# Side-chain substitutions in a minibinder against a HicB-like antitoxin

A tryptophan, with its broad aromatic ring, is the most distinctive residue of the site examined here. It lies on a strand of the target, a HicB-like antitoxin domain-containing protein from Thalassoglobus, and the site also takes in a valine-bearing loop and several charged side chains. Nothing was measured in a laboratory: every structure and every effect came from a computational prediction.

Target sequence: MQDLPIHSDDQSVPVYDCHVLIGKLDDGTLTGIVSNLPEITATASSERDLLRKISTDFKTRIVKYAEANEEIPWQEKQKPGPGQQQRWIPVHL

Starting minibinder, 63 residues: SEEFEPFYGLLPKEMLELAKKAKGEEKEALIKYLRFIANAKAVNPDAAYYKEAAKKGLKILGA

Co-folded model of the target and the binder:
């Protein structure tokens, strides 16, 4: 099984679905949760920063599960609730 | 990688809409991004769905 680092010059790089729900707090701070792996949450002042934090944390967590030889505890994706937006990040290792 | 960050968050419909209007440097960057997705190994079922959208976007872009 191929275990390649990020930015490998591999033609078949694994891609994981990172489905993000984004909400907004009263002070304008954005909140994010990965609905298919909800242990991953973040806050940020902009969507770009939020998605960057989440993609980094998601990648780190996927690597952690792989190194521990553990199944990733995927959850069913959730629809965005009132006031939430949804985003998709193609995360690769 | 980092070069793909401007496209993070795009849903399939948004990929296709951007493919229809992207020009210049953004078009070139989008082609790279969509080629990456289209050729990636889909590890879960929803990733496969995004691969099909990426292939359609590439066709629109002429790539």

Each round applied one or two substitutions to the parent sequence, meaning the best binder design up to that point. The starting design could not be placed on the target with confidence.

## Round 1: S1Y+K41P

The S1Y+K41P substitutions were predicted to spare affinity for the target. Binder Y1, at the chain terminus, made no lasting contact. Binder P41, in a loop, rested against target S12, V13 and P14 and formed a main-chain hydrogen bond with V15. These contacts brought no clear advantage, and the starting design remained the parent sequence.

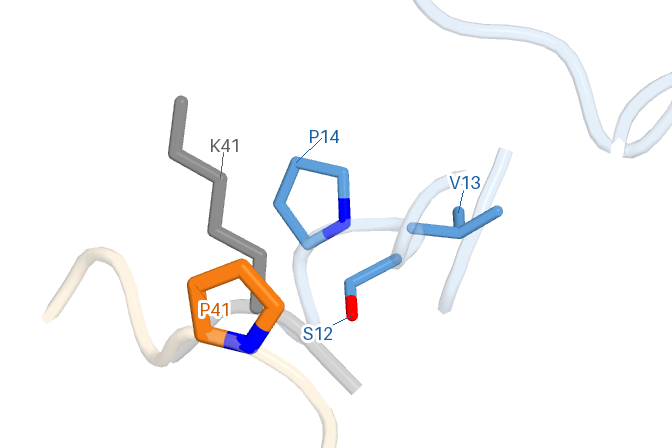
K41P is shown with the old side chain in gray, the new one in orange, and target S12, V13 and P14 in blue. Throughout, dashed lines are the polar contacts of just the one model drawn; a bond that most other predictions lack is treated as absent in the text.

## Round 2: E14L+I37V

Per the model, E14L+I37V probably lowered affinity for the target. The pair removed a negative charge from the binder's second helix and a methyl group from its third. Neither design had a reliable binding orientation, and the loss could not be assigned to either substitution. Both were discarded.

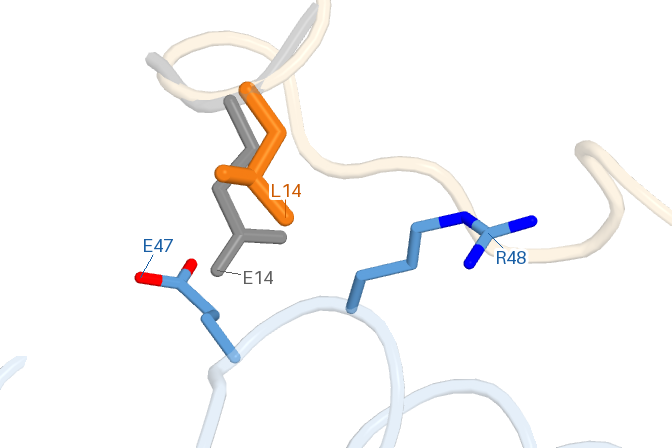
E14L is shown near target E47 and R48, with the old binder superposed on the new pose.

## Round 3: Y33I

The computed effect of Y33I on binding, judged against the parent sequence, was a reduction. An aromatic residue in the binder's third helix became a β-branched one, which generally suits helices less well. No dependable contacts were available to explain the result, and the tyrosine was kept.

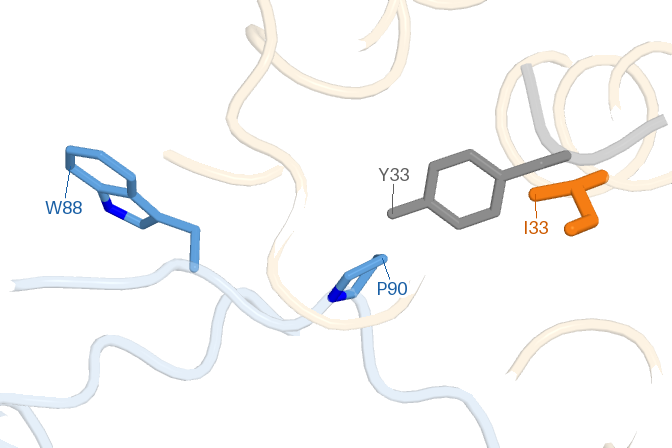
Y33I is shown with target W88 and P90.

## Round 4: Y33N

Following Y33N, the binder was predicted to bind the target more weakly. Its placement remained uncertain, and the substitution was dropped. Because a polar and a hydrophobic replacement had both fallen short, the size or aromatic ring of binder Y33 may have mattered more than its polarity.

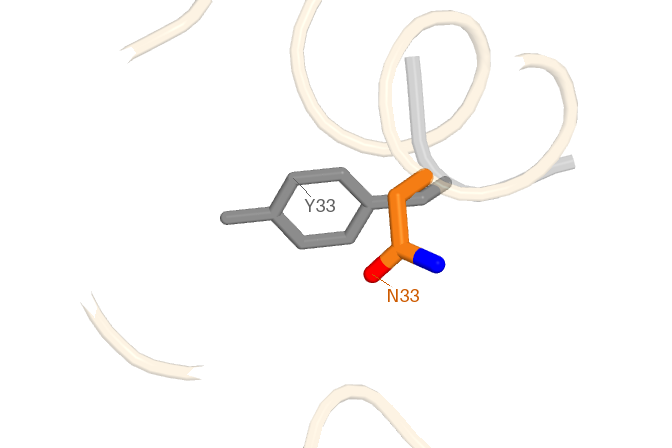
Y33N is shown with the old binder superposed on the new pose and no target residue near enough to draw.

## Round 5: G9N

The G9N variant was expected to bind the target more weakly than the parent sequence, and was not retained. Glycine permits backbone angles that most residues disfavor, so a side chain may have constrained this binder loop. Without a settled complex, that explanation remained an inference.

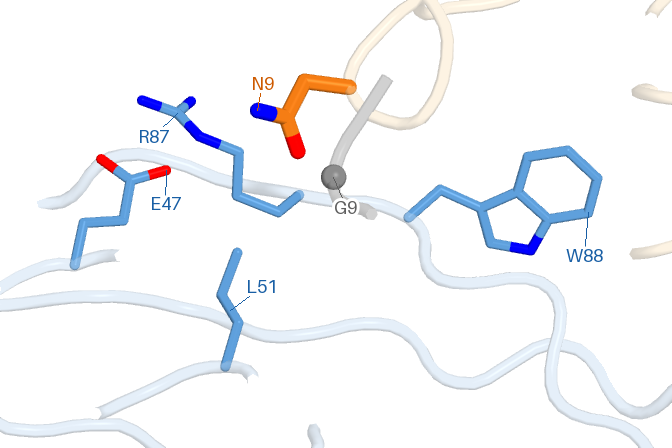
G9N is shown with target E47, L51, R87 and W88.

## Round 6: Y8G+Y50F

The Y8G+Y50F substitutions compromised predicted affinity for the target. One stripped an entire aromatic side chain from a binder loop, while the other removed only a hydroxyl from the fourth helix. Y8G was the larger chemical change, but its effect was not isolated and no trustworthy contacts emerged. Both tyrosines stayed.

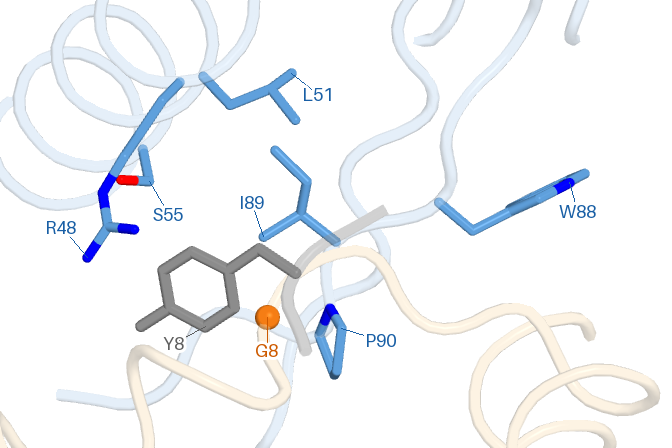
Y8G is shown with target R48, L51, S55, W88, I89 and P90.

## Round 7: L11P

According to the model, L11P probably did not alter affinity for the target. Proline shortens the hydrophobic side chain and restricts the backbone, which this binder loop apparently tolerated. The binder still lacked a defined position on the target, and the parent sequence was unchanged.

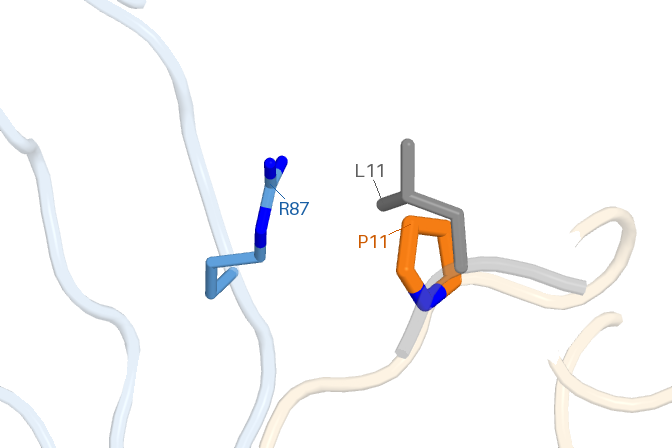
L11P is shown near target R87, with the old binder overlaid on the new pose.

## Round 8: Y8D+G9D

Relative to the parent sequence, the modelled effect of Y8D+G9D was a reduction in binding. Adjacent aspartates in a binder loop could in principle complement the target's arginines, but no reliable pairing appeared. Losing the aromatic ring, the flexible glycine or both may have outweighed any attraction. The pair was set aside.

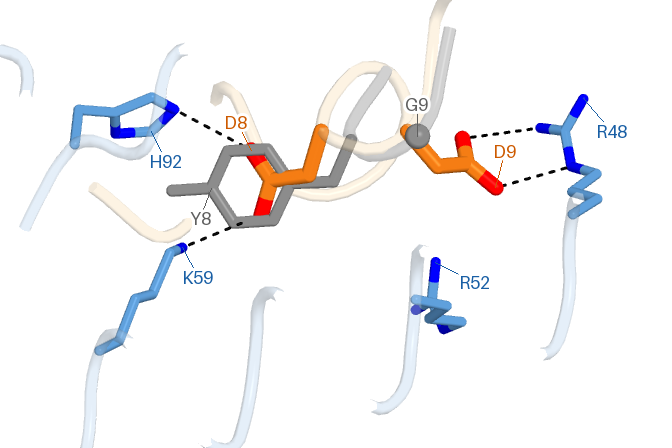
Y8D+G9D is shown with target R48, R52, K59 and H92, the old binder being overlaid on the new pose.

## Round 9: L10W

After L10W, the binder bound the target more weakly in the prediction. The substitution put a much bulkier ring system into a binder loop, where it may have been difficult to accommodate. The complex was too uncertain to show a cause, and leucine was retained.

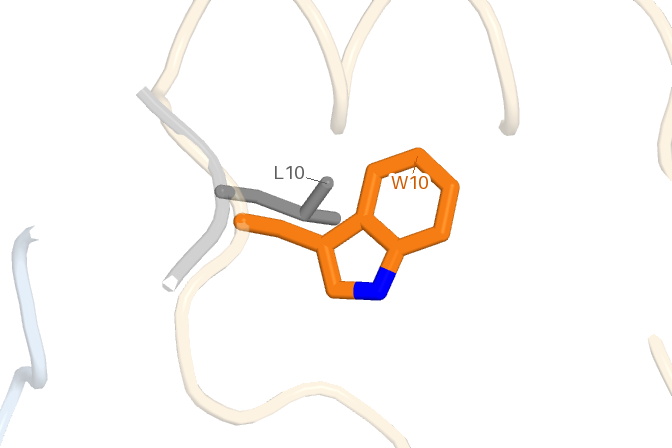
L10W is shown with no target residue close enough to be drawn.

## Round 10: Y33H

Compared with the parent sequence, the Y33H variant was expected to bind less tightly, and it was rejected. Histidine kept an aromatic ring in the binder's third helix, although a smaller and more polar one. Aromatic character alone therefore seemed insufficient to replace tyrosine, though no firm contacts supported this reading.

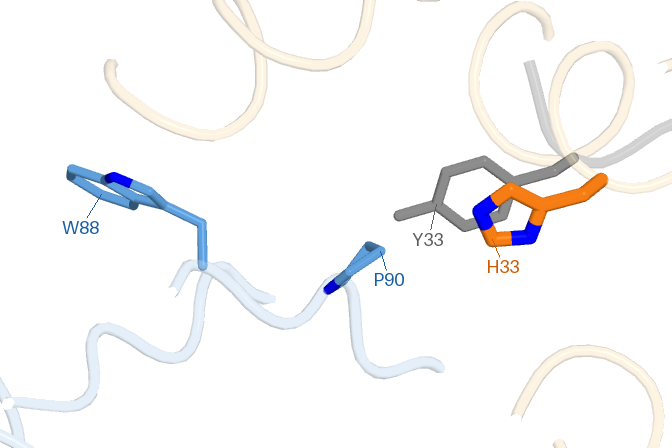
Y33H is shown with target W88 and P90.

## Round 11: F36V

The F36V substitution left computed affinity for the target about the same. A large aromatic side chain in the binder's third helix gave way to a small one that was still hydrophobic. Since neither design docked convincingly, this tolerance said little about the needs of a formed interface. Phenylalanine remained in the parent sequence.

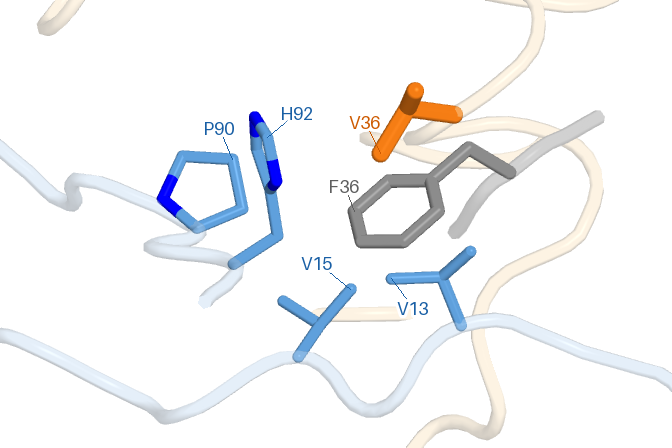
F36V is shown with target V13, V15, P90 and H92.

## Round 12: Y33D+F36E

Per the model, Y33D+F36E probably reduced affinity for the target. Two aromatic residues of the binder's third helix became acidic, and carboxylates are costly to bury against nonpolar surfaces. However, the orientation was again unresolved, and earlier replacements of binder Y33 had been unfavorable by themselves, so the role of F36E was unclear. Neither was carried forward.

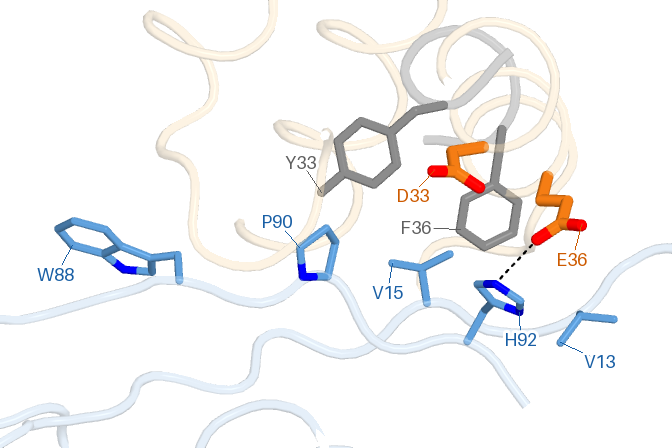
Y33D+F36E is shown with target V13, V15, W88, P90 and H92.

## Round 13: E5Q+K41R

The predicted effect of E5Q+K41R on binding, judged against the parent sequence, was a large improvement. The binder now adopted a well-defined position. Its Q5, in the first helix, lay against target R52. Its loop residue R41 packed against target S12 and P14 and formed main-chain hydrogen bonds with V13 and V15.

Such backbone pairing resembles that between neighboring strands and may have fixed the binder's register along the target loop. It does not require arginine specifically, and the contacts did not explain why neutral glutamine would suit target R52 better than glutamate. Neither substitution could be credited alone, and together they defined the new parent sequence.

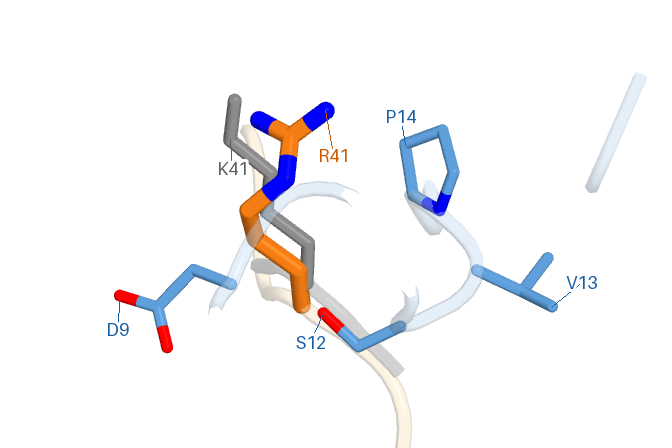
K41R is shown with target D9, S12, V13 and P14.

## Round 14: A40I+D46K

Following A40I+D46K, the binder was predicted to bind far more weakly. In the parent sequence, binder loop residue A40 sat against target V15. Binder D46, in the fourth helix, formed a salt bridge with target K77 and a backbone hydrogen bond to target D17, despite lying near that residue's like charge.

The variant lost its defined placement. Isoleucine may have crowded target V15, or lysine may have turned the attraction to target K77 into repulsion, whatever relief it offered near D17. These possibilities were not separated, and the pair was discarded.

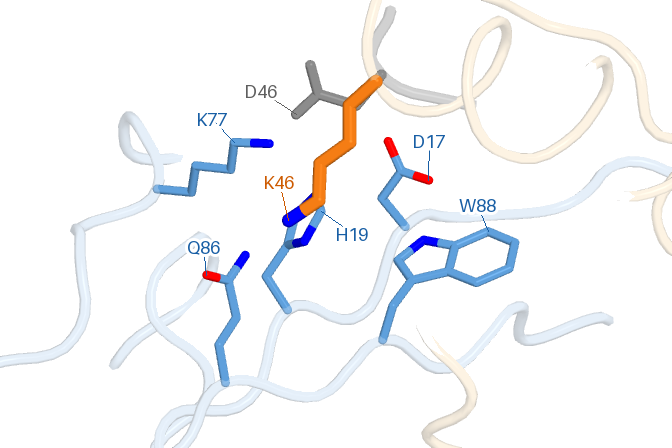
D46K is shown with target D17, H19, K77, Q86 and W88, the variant being superposed on the earlier design's pose.

## Round 15: G9Y

The G9Y variant was expected to bind the target much more weakly than the parent sequence. Binder G9 had shared a main-chain hydrogen bond with target W88, whereas the tyrosine variant could not be positioned reliably. Together with G9N, this suggested that the loop needed the small size or conformational freedom of glycine, which was kept.

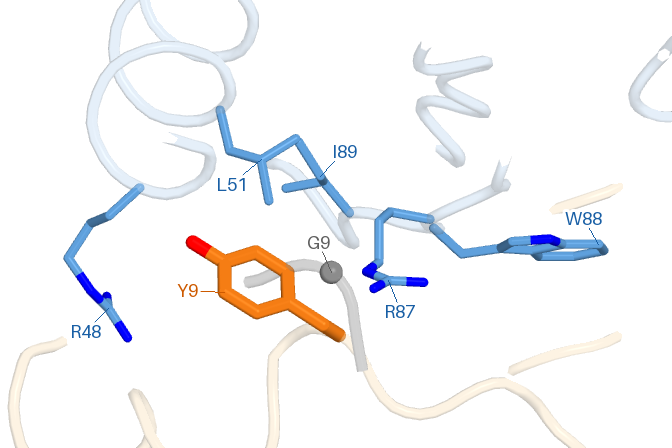
G9Y is shown with target R48, L51, R87, W88 and I89.

## Round 16: V43K

The V43K substitution boosted predicted affinity for the target. Binder loop residue V43 had packed against target P14, V15 and Y16, with a main-chain hydrogen bond to V15. K43 only grazed target D17, although their opposite charges may have offered some attraction.

Contacts also shifted elsewhere. Binder Q5 gained a backbone hydrogen bond to target R48, binder N39 paired its main chain with that of target V13, and binder R41 gained a hydrogen bond to target S12. Meanwhile, binder G9 lost its bond to target W88, and binder L11 left target Q86 and R87. The benefit plausibly arose more from this rearrangement than from the lysine's own contact. The variant became the parent sequence.

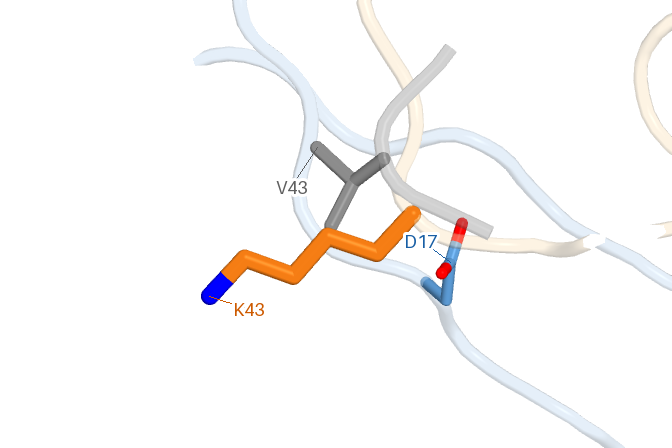
V43K is shown near target D17, with the old binder superposed on the new pose.

## Round 17: N44Y

According to the model, N44Y probably lowered affinity for the target. Binder loop residue N44 had made a backbone hydrogen bond to target D17 and nestled against H19 and W88. Tyrosine instead lay across target V15, Y16, D17 and W88, without that bond.

The contacts of binder G9 and L11 lost in the previous round returned. However, binder F36 and N39 lost their interactions with target V13, and binder R41 its hydrogen bond to target S12. This trade suggested that holding the target loop mattered more than reaching target Q86 and R87. Asparagine was retained.

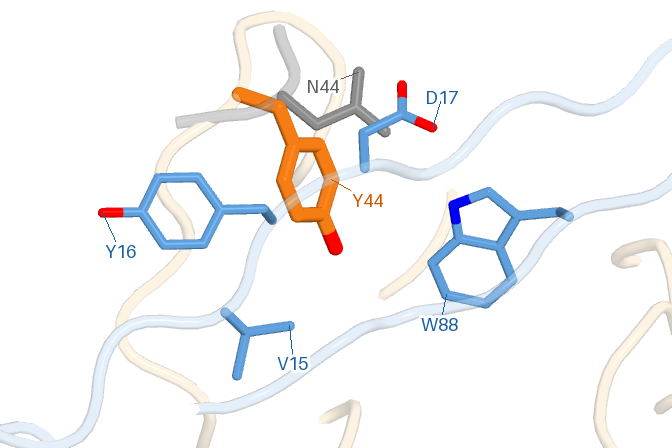
N44Y is shown with target V15, Y16, D17 and W88, the old binder being overlaid on the new pose.

## Round 18: F7K+Y33D

The computed effect of F7K+Y33D on binding, relative to the parent sequence, was a large reduction. Binder F7, in the first helix, had only brushed target R48, and binder Y33 had made similarly slight contact with target P90. Those contacts hardly explained why the variant had no stable placement. The two rings may instead have supported the binder's own fold, a role poorly suited to charged residues. Neither substitution was adopted.

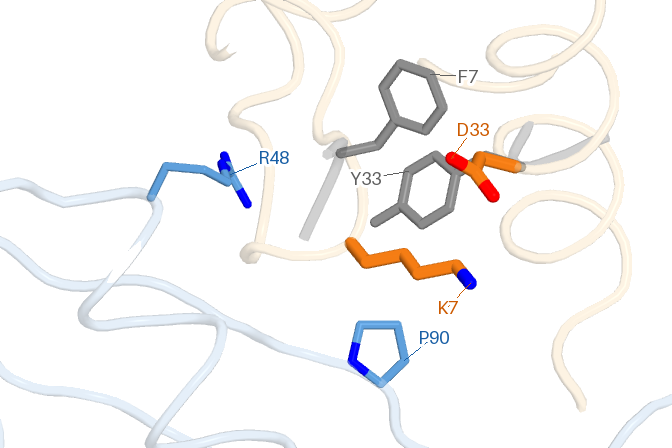
F7K+Y33D is shown with target R48 and P90, the variant being overlaid on the earlier design's pose.

## The final design and the target's preferences

The best design was the round 16 variant, carrying E5Q+K41R+V43K. It had a confidently modelled interface and was predicted to bind far better than the starting design.

Final sequence: SEEFQPFYGLLPKEMLELAKKAKGEEKEALIKYLRFIANARAKNPDAAYYKEAAKKGLKILGA

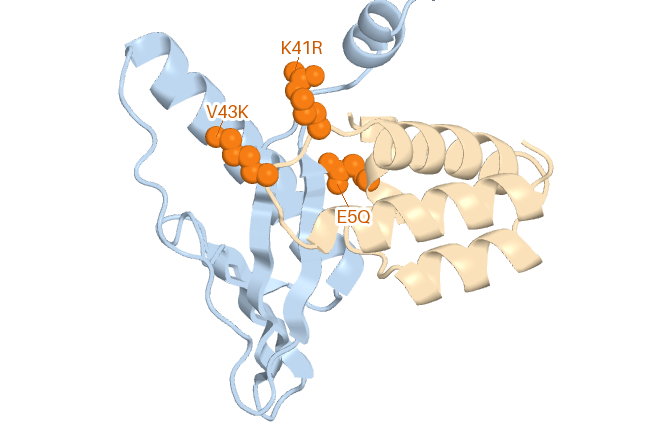
The whole final complex is shown with the target in pale blue, the binder in pale orange, and side chains that differ from the start as orange spheres.

The predictions favored a binder that paired its backbone with the target loop from S12 to V15. Binder N39 and R41 supplied that pairing, while hydrophobic F36, I37 and the small A40 covered a patch formed by target V13, V15, P90 and H92. Target W88 was met by binder A42, N44, A47 and Y50, a combination of compact side chains and an aromatic ring. Elsewhere, binder Q5, P6 and Y8 engaged the target helix bearing R48, R52 and S55, and the acidic binder E14 formed a salt bridge with target R87. Several of these roles rested on the modelled structure alone.

Within the binder, the favored choices were glutamine at position 5 together with arginine at 41, lysine over valine at 43, and asparagine over tyrosine at 44. Glycine at 9 and tyrosine at 33 were preferred to every replacement tried, despite making little or no contact in the final complex. The predictions argued against added bulk at positions 9, 10 and 44, against the A40I+D46K pair, and against the tested combinations that exchanged aromatic residues for charged ones.